The target was a DUF6634 family protein from Phyllobacteriaceae, or possibly one domain of it.

Target sequence: GSLPEELAGVEPPILDRWAPAFGNNVFLVGLSTGHPKLIGENRLISTSELMLVSEDQTWARTLSRWYRLGREVSRTELDG

Starting antibody Fv, with heavy (H:) and light (L:) chains numbered sequentially and target residues left unprefixed: VH: QVQLKQSDAELVKPGASVKISCKASGYTFTDHIMHWVKQKPEQGLDWIGYIYPDNGKTKYNEKFKDKVTLTADKSSSTASMHLNSLTSEDSAVYFCKREHYFHEYWGQGTTLTVSS VL: DILMTQSHKFMSTSVGDRVSITCKASQDIEHLLAWYQQKPGRSPKVLIYSEDVRYTGVPDRFTGSGSGTDFTLTISNVQSEDLTDYFCQQDYDDPITFGVGTKLELK

Predicted structure:
């Protein structure tokens, strides 16, 4: 999917090797690059509440921002 | 099961260098970042930095950048921290910690004592 | 650096009580706060991450709350094994920083 127009001119951070996580709400964990506040490459983060994921899992919207999704975490990486 | 086994306690003289190792087992060593943390009894915990074993990329707390060098050896699944020019301020317990989404593991700690 | 302040170095309690340990960040860190437990001579163990999410295997009596700058770890029905040290940690900005800890002691 493509990035919605309201974010034109602002590149969303990339969340790679991501997985869903479950607290009071559903959120994502993954390796962030290009986050405007959580500076660094491939930085392990937890997002705010997950609101929307594209059908092809290439984009997600959390309460706070859009993310470009990389690959989903592998079973070995998650279970290890 | 995941284990991080650190090298034995060290007693060293000021001005020397030391290497503290952290051998990983029970998971794919190159999949996860390894952090290092310093703990002094009265000053709490200080984050030293990390290394990504897959490509050797490091990030250091500015406080430690001239003191510490982090390395990782894929063939032995071992992360290492080299400390140079030791002073009494370097006396502490040092931990390695594997970064993971849901399964954070710490080494048992290595006590470094810098004394004459 | 973001300063994490735990205002009480020591707190006294009894088995069965409810106790709250506080942590204040020097700036807004959103939800990116973790709580650790550390027993003497042992490595730290994570209890809570993302402000209020219990780590796998952590009993329900441990609850995280707060946001922004003011955070609380609440222990309901305190058990004898809970009488140890607790640290907060932020991972909002580099360098990662920790509170100096609160030791929970028997009254």

All structures were predicted, and every effect on binding was computed from them rather than measured.

H:I33->N was a large predicted gain for binding. Neither isoleucine nor asparagine at this CDR-H1 position kept a steady contact with the target, although H:H100 acquired a hydrogen bond to the backbone of G80. The effect was presumably indirect, and the contacts did little to explain its size. This variant became the baseline.

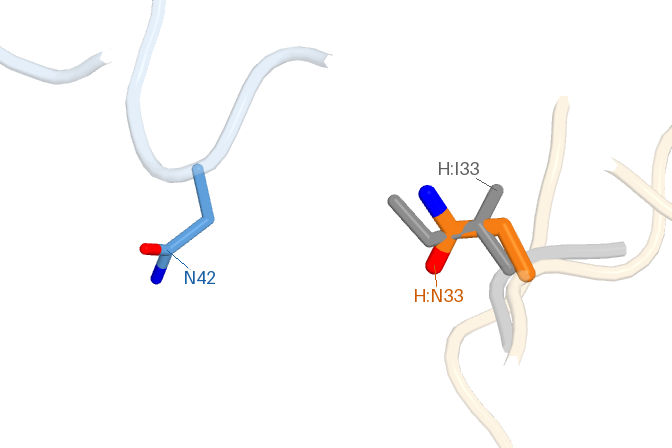
H:I33->N beside target N42, with the old side chain in gray, the new one in orange and target residues in blue. Here and below, any dashes link polar atoms that lie close in one sampled model; the discussion ignores those that don't recur across predictions.

For H:H103->M/L:S50->D, the computed consequence for complex formation was a large loss. H:H103 in CDR-H3 had grazed L78, D79 and G80, whereas methionine made no lasting contact. Aspartate in CDR-L2 kept the serine's hydrogen bond to S46 and lay against F27, a poor environment for a charge. CDR-H1 also lost contacts with E77 and G80. Either substitution could have been responsible.

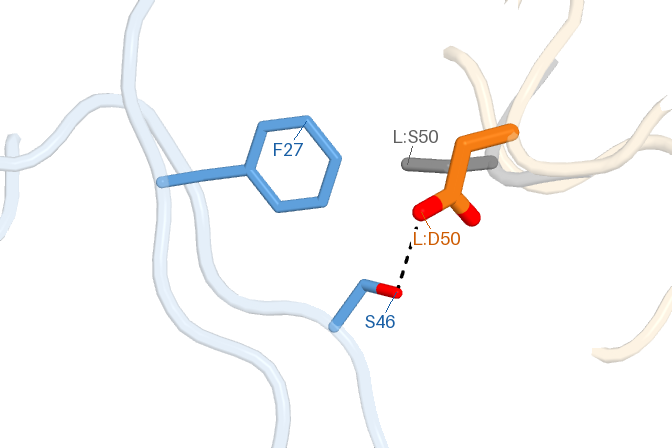
L:S50->D with target F27 and S46.

Of the baseline and the H:R98->T variant, the better predicted binder was the baseline, by far. The long arginine at the base of CDR-H3 had donated a hydrogen bond to the G80 backbone, which the short threonine did not reach. H:D31 and H:H32 also lost their hold on E77, suggesting that the arginine helped seat the heavy chain against the target's C-terminal end.

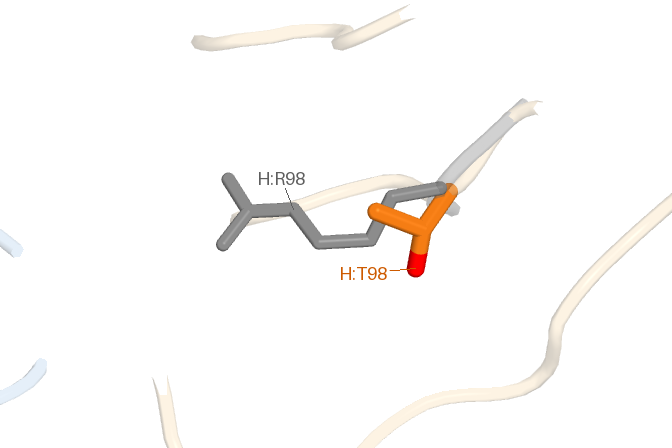
H:R98->T, with the old binder laid onto the new pose and no target residue near enough to draw.

L:L32->E was a loss for predicted binding. Both side chains at this CDR-L1 position rested on L38, but glutamate brought a carboxylate to what had been a pairing of two leucines, probably at a cost in desolvation. The hydrogen bonds from L:S50 to S46 and from H:H100 to G80 also disappeared.

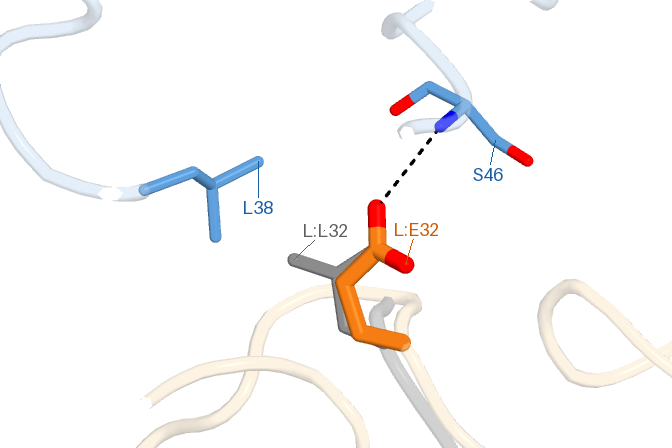
L:L32->E with target L38 and S46.

With L:S50->Y, the modelled effect on complex formation was a loss. Tyrosine exchanged the hydrogen bond to S46 for one to the T47 backbone and packed against F27 and S46. However, L:E30 lost its salt bridge with K37, and H:F102 lost contact with V29. The ring may have been too bulky to fit without disturbing other parts of the interface.

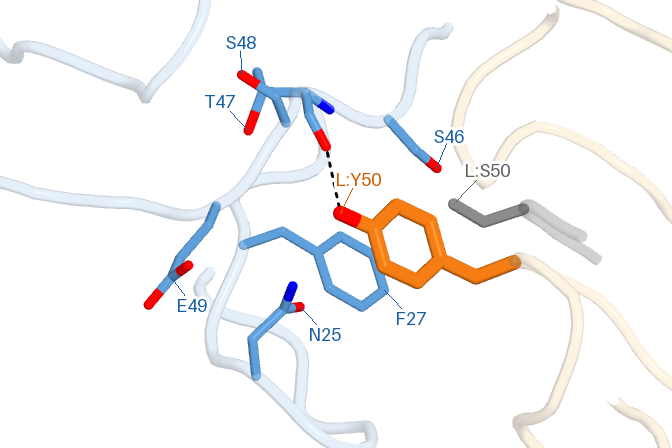
L:S50->Y among target residues including F27, S46 and T47.

Between the baseline and the H:Y52->F/L:L32->Y variant, neither was predicted to bind better. Removing the hydroxyl in CDR-H2 abolished a hydrogen bond to R17. Meanwhile, the new light-chain tyrosine preserved the packing on L38 and added a hydrogen bond to the S46 backbone. The two effects may have cancelled, and the baseline was retained.

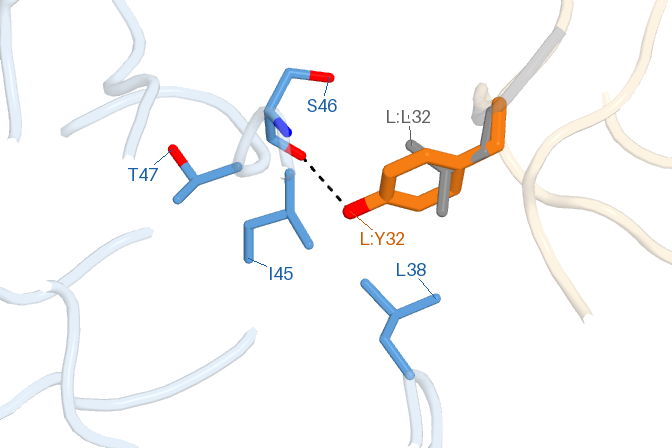
L:L32->Y with target L38, I45, S46 and T47.

H:Y52->V/L:D91->F was a computed loss for binding. Valine gave up the bond to R17 and found no other partner. In CDR-L3, L:D91 had held R43 through both a salt bridge and a backbone hydrogen bond, while phenylalanine kept neither and only brushed S46. L:D94 picked up a salt bridge to R43, but light-chain contacts with K37, S46 and F27 were lost. The cost could not be divided between the substitutions.

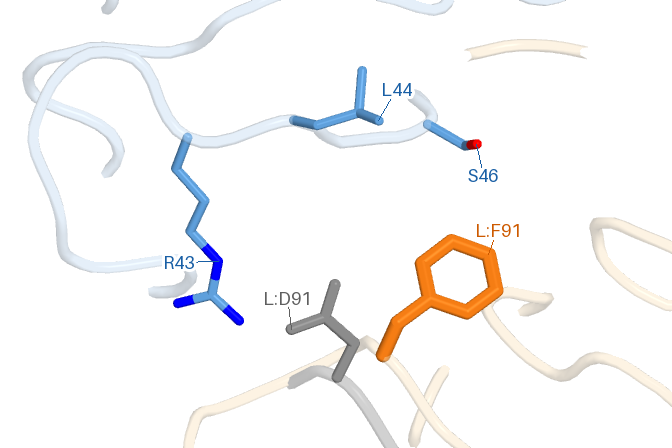
L:D91->F with target R43, L44 and S46.

The predicted consequence of H:Y101->M for the complex was a loss. This CDR-H3 tyrosine had packed against V29, L44 and V73 while hydrogen bonding to the R17 backbone. Methionine kept V29 and L44 but missed V73 and the polar anchor, and the bond from H:Y52 to R17 went as well. Hydrophobicity alone seemed insufficient for a site that suited a long ring with a polar tip.

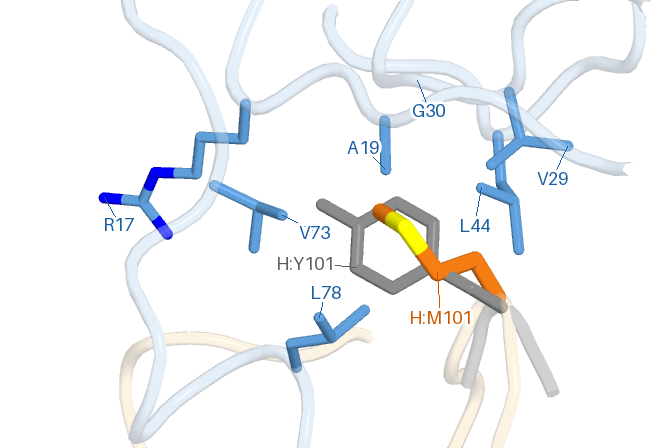
H:Y101->M among target residues including R17, V29, L44 and V73.

Of the baseline and the H:H100->G/H:H103->Y variant, the modelling favored the baseline. H:H100 had packed on L78 and hydrogen bonded to the backbones of E77, L78 and G80, all of which glycine gave up. The new tyrosine engaged D79 through packing and a backbone hydrogen bond, and H:R98 switched from G80 to a salt bridge with D79. This rearranged grip apparently did not make up for the old one.

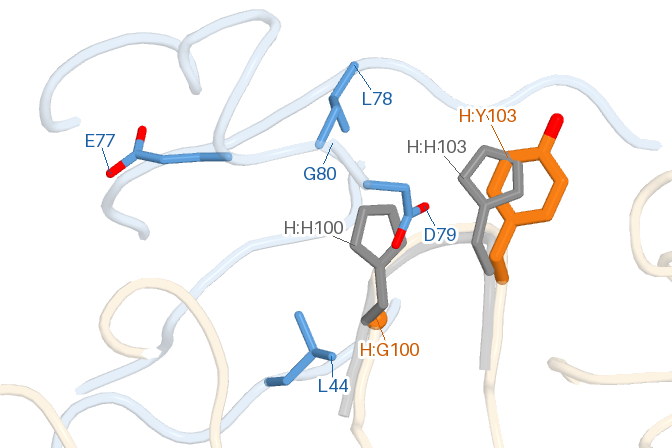
H:H100->G/H:H103->Y with target L44 and E77 through G80.

H:Y101->P was a large loss for predicted binding. Proline touched L31 and L44 but left V29, V73 and the R17 backbone unengaged, and CDR-H1 lost contacts with E77 and G80. Like methionine, it lacked the tyrosine's reach and hydroxyl, and its constrained backbone may also have distorted the loop.

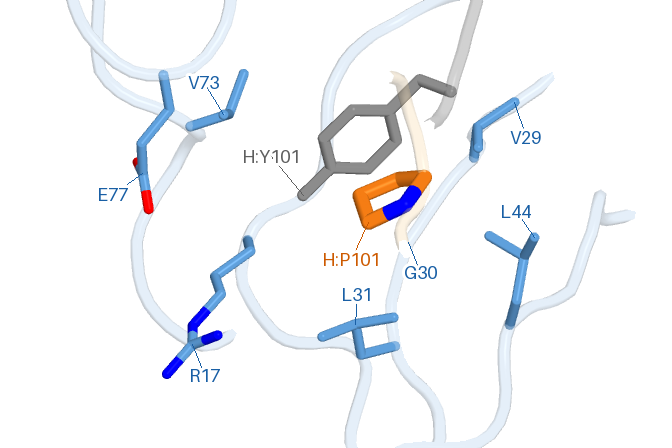
H:Y101->P among target residues including R17, V29, L31, L44 and V73.

For L:D91->G, the computed effect on complex formation was essentially nil, and the baseline stood. Glycine lost the salt bridge with R43 but kept the backbone hydrogen bond, which needs no side chain. The ion pair therefore appeared dispensable, and the earlier phenylalanine variant had given up more than a charge.

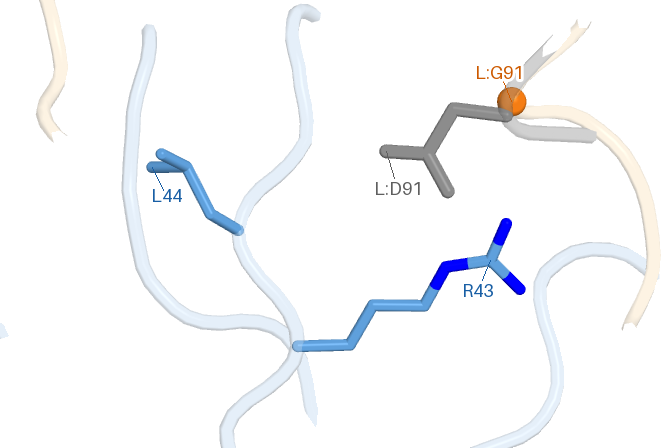
L:D91->G with target R43 and L44.

Between the baseline and the H:D31->W/L:Y92->N variant, the stronger predicted binder was the baseline. Tryptophan in CDR-H1 removed a like-charge approach to E77, kept the backbone hydrogen bond to R17 and packed on T76 and E77, although the neighboring H:H32 lost its own contacts with E77. In CDR-L3, asparagine surrendered the tyrosine's packing on L38 and its backbone bond to R43. Any benefit from easing the repulsion was apparently outweighed, but neither substitution was tested alone.

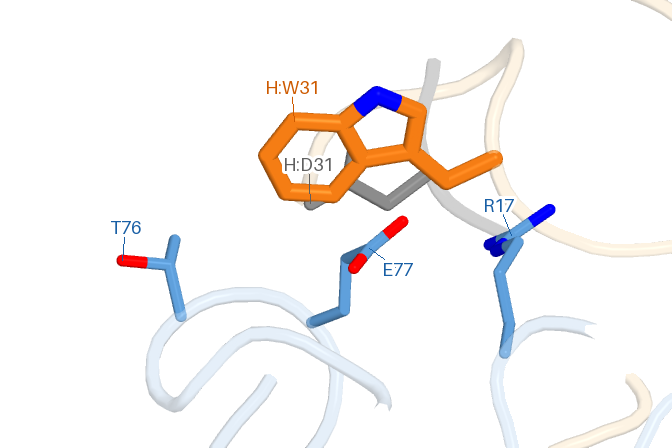
H:D31->W with target R17, T76 and E77.

L:E30->Y was binding-neutral in the prediction and was not carried forward. This CDR-L1 position traded its salt bridge with K37 for packing on S48, L63 and S64. The pose shifted, bringing CDR-H2 against I39, N42 and R43 while CDR-H1 lost contacts with E77 and G80. The result suggested a comparable alternative fit, and so said little about the salt bridge itself.

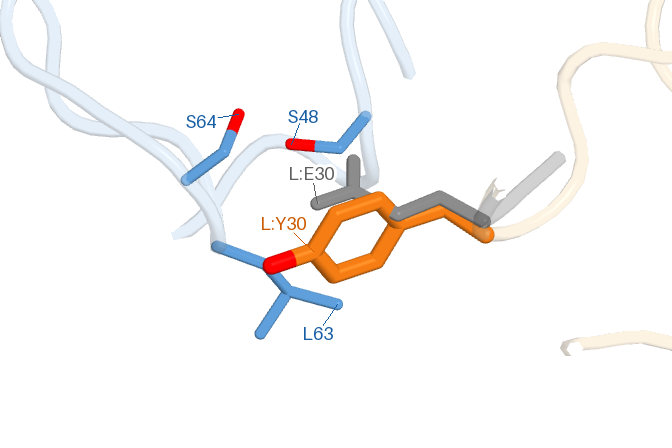
L:E30->Y with target S48, L63 and S64, the old binder laid onto the new pose.

For H:Y52->F on its own, the modelled consequence for the complex was a loss. Without the hydroxyl, the ring merely skimmed R17 and N42, which pointed to the hydrogen bond with R17 as the tyrosine's main contribution. It also implied that L:L32->Y had compensated in the earlier neutral pair.

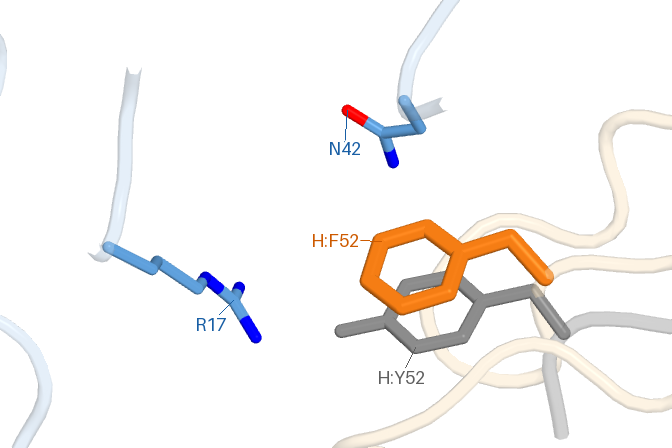
H:Y52->F with target R17 and N42.

Of the baseline and the H:H100->G variant, the baseline was expected to bind better. Glycine again forfeited the bonds to the E77, L78 and G80 backbones and the packing on L78, leaving a faint contact with L44. The histidine thus seemed important in its own right, plausibly because an imidazole can both hydrogen bond to a main chain and lie against a leucine.

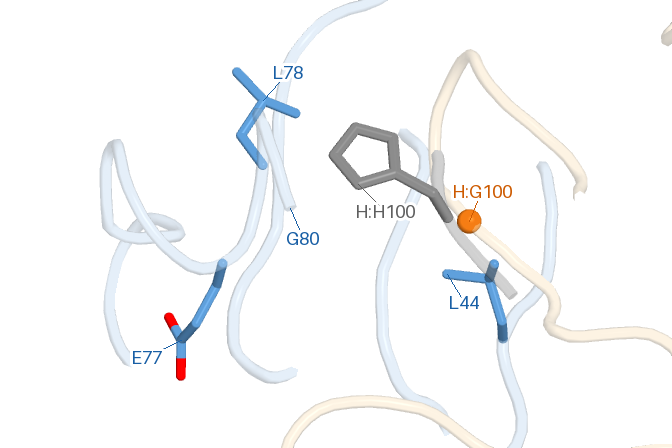
H:H100->G with target L44, E77, L78 and G80.

H:Y27->K was a predicted loss for binding. Lysine still lay against G80, as the tyrosine had, but H:D31 and H:H32 lost contacts with E77. The aromatic ring may have supported the shape of CDR-H1 in a way that a flexible, charged chain could not.

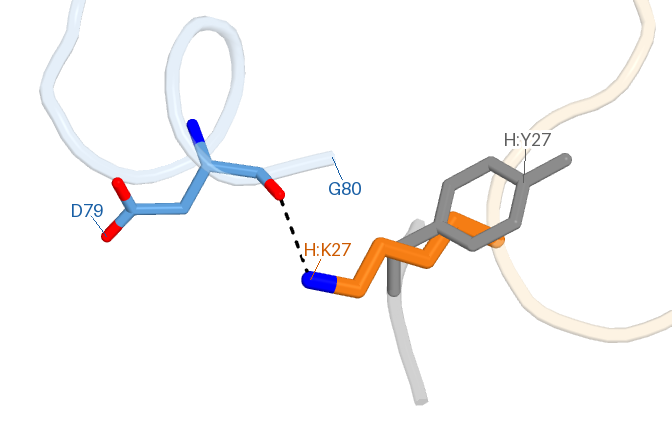
H:Y27->K with target D79 and G80.

With H:Y101->L/L:S50->D, the computed outcome for complex formation was a large loss. No reliable binding geometry emerged, so new contacts could not be assigned. The variant had removed the tyrosine that bridged R17 and the hydrophobic patch, along with the serine that bonded to S46. Both positions had featured in earlier losses, but their shares here were unresolved.

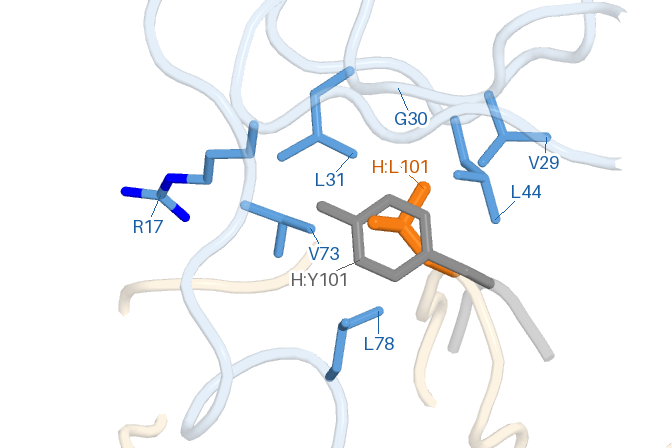
H:Y101->L among target residues including R17, V29, L44 and V73.

Between the baseline and the L:D91->N/L:D93->S variant, the better predicted binder was the variant, which became the new baseline. Asparagine kept the backbone hydrogen bond to R43 without the salt bridge, and serine, like the aspartate before it, only grazed R43. H:H100 lost its bond to G80. The contacts did not explain the gain. Shedding two negative charges from CDR-L3 may have helped against an acidic target, though neither substitution could be credited alone.

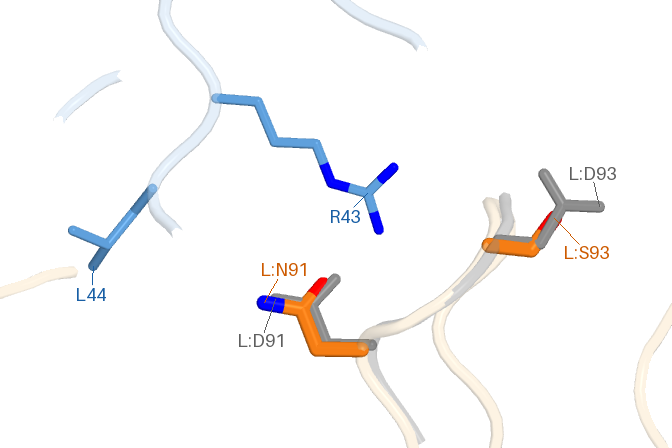
L:D91->N/L:D93->S with target R43 and L44.

The best design overall carried H:I33->N/L:D91->N/L:D93->S. It had a confidently modelled interface and was predicted to bind far better than the starting antibody.

Final sequences: VH: QVQLKQSDAELVKPGASVKISCKASGYTFTDHNMHWVKQKPEQGLDWIGYIYPDNGKTKYNEKFKDKVTLTADKSSSTASMHLNSLTSEDSAVYFCKREHYFHEYWGQGTTLTVSS VL: DILMTQSHKFMSTSVGDRVSITCKASQDIEHLLAWYQQKPGRSPKVLIYSEDVRYTGVPDRFTGSGSGTDFTLTISNVQSEDLTDYFCQQNYSDPITFGVGTKLELK

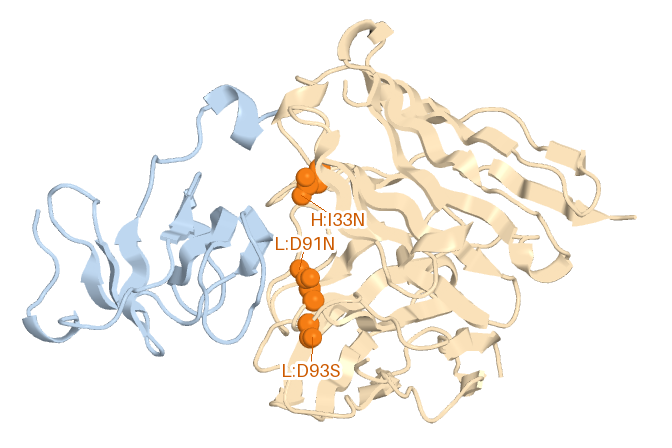
The whole final complex, with the target in pale blue, the binder in pale orange and the side chains that differ from the start as orange spheres.

The predictions favored a binder anchored by CDR-H3. H:Y101 supplied a ring for V29, L44 and V73 and a hydrogen bond to the R17 backbone, while H:F102, which was never varied, covered A21, V29 and L78. The target's C-terminal backbone called for hydrogen-bonding side chains with enough reach, namely H:R98 and H:H100. Around this core, the models preferred tyrosine at H:27 and H:52 and asparagine over isoleucine at H:33.

On the light chain, they favored a small, neutral hydrogen-bonding residue at L:50 beside F27 and S46, and leucine or possibly tyrosine at L:32 against L38. R43 was well served by backbone hydrogen bonds from a less acidic CDR-L3, with no need for a salt bridge from L:91. The changes to avoid, by these predictions, were replacing H:Y101, trimming H:R98 or H:H100, removing the H:Y52 hydroxyl, putting a charge against L38 and adding bulk at L:50.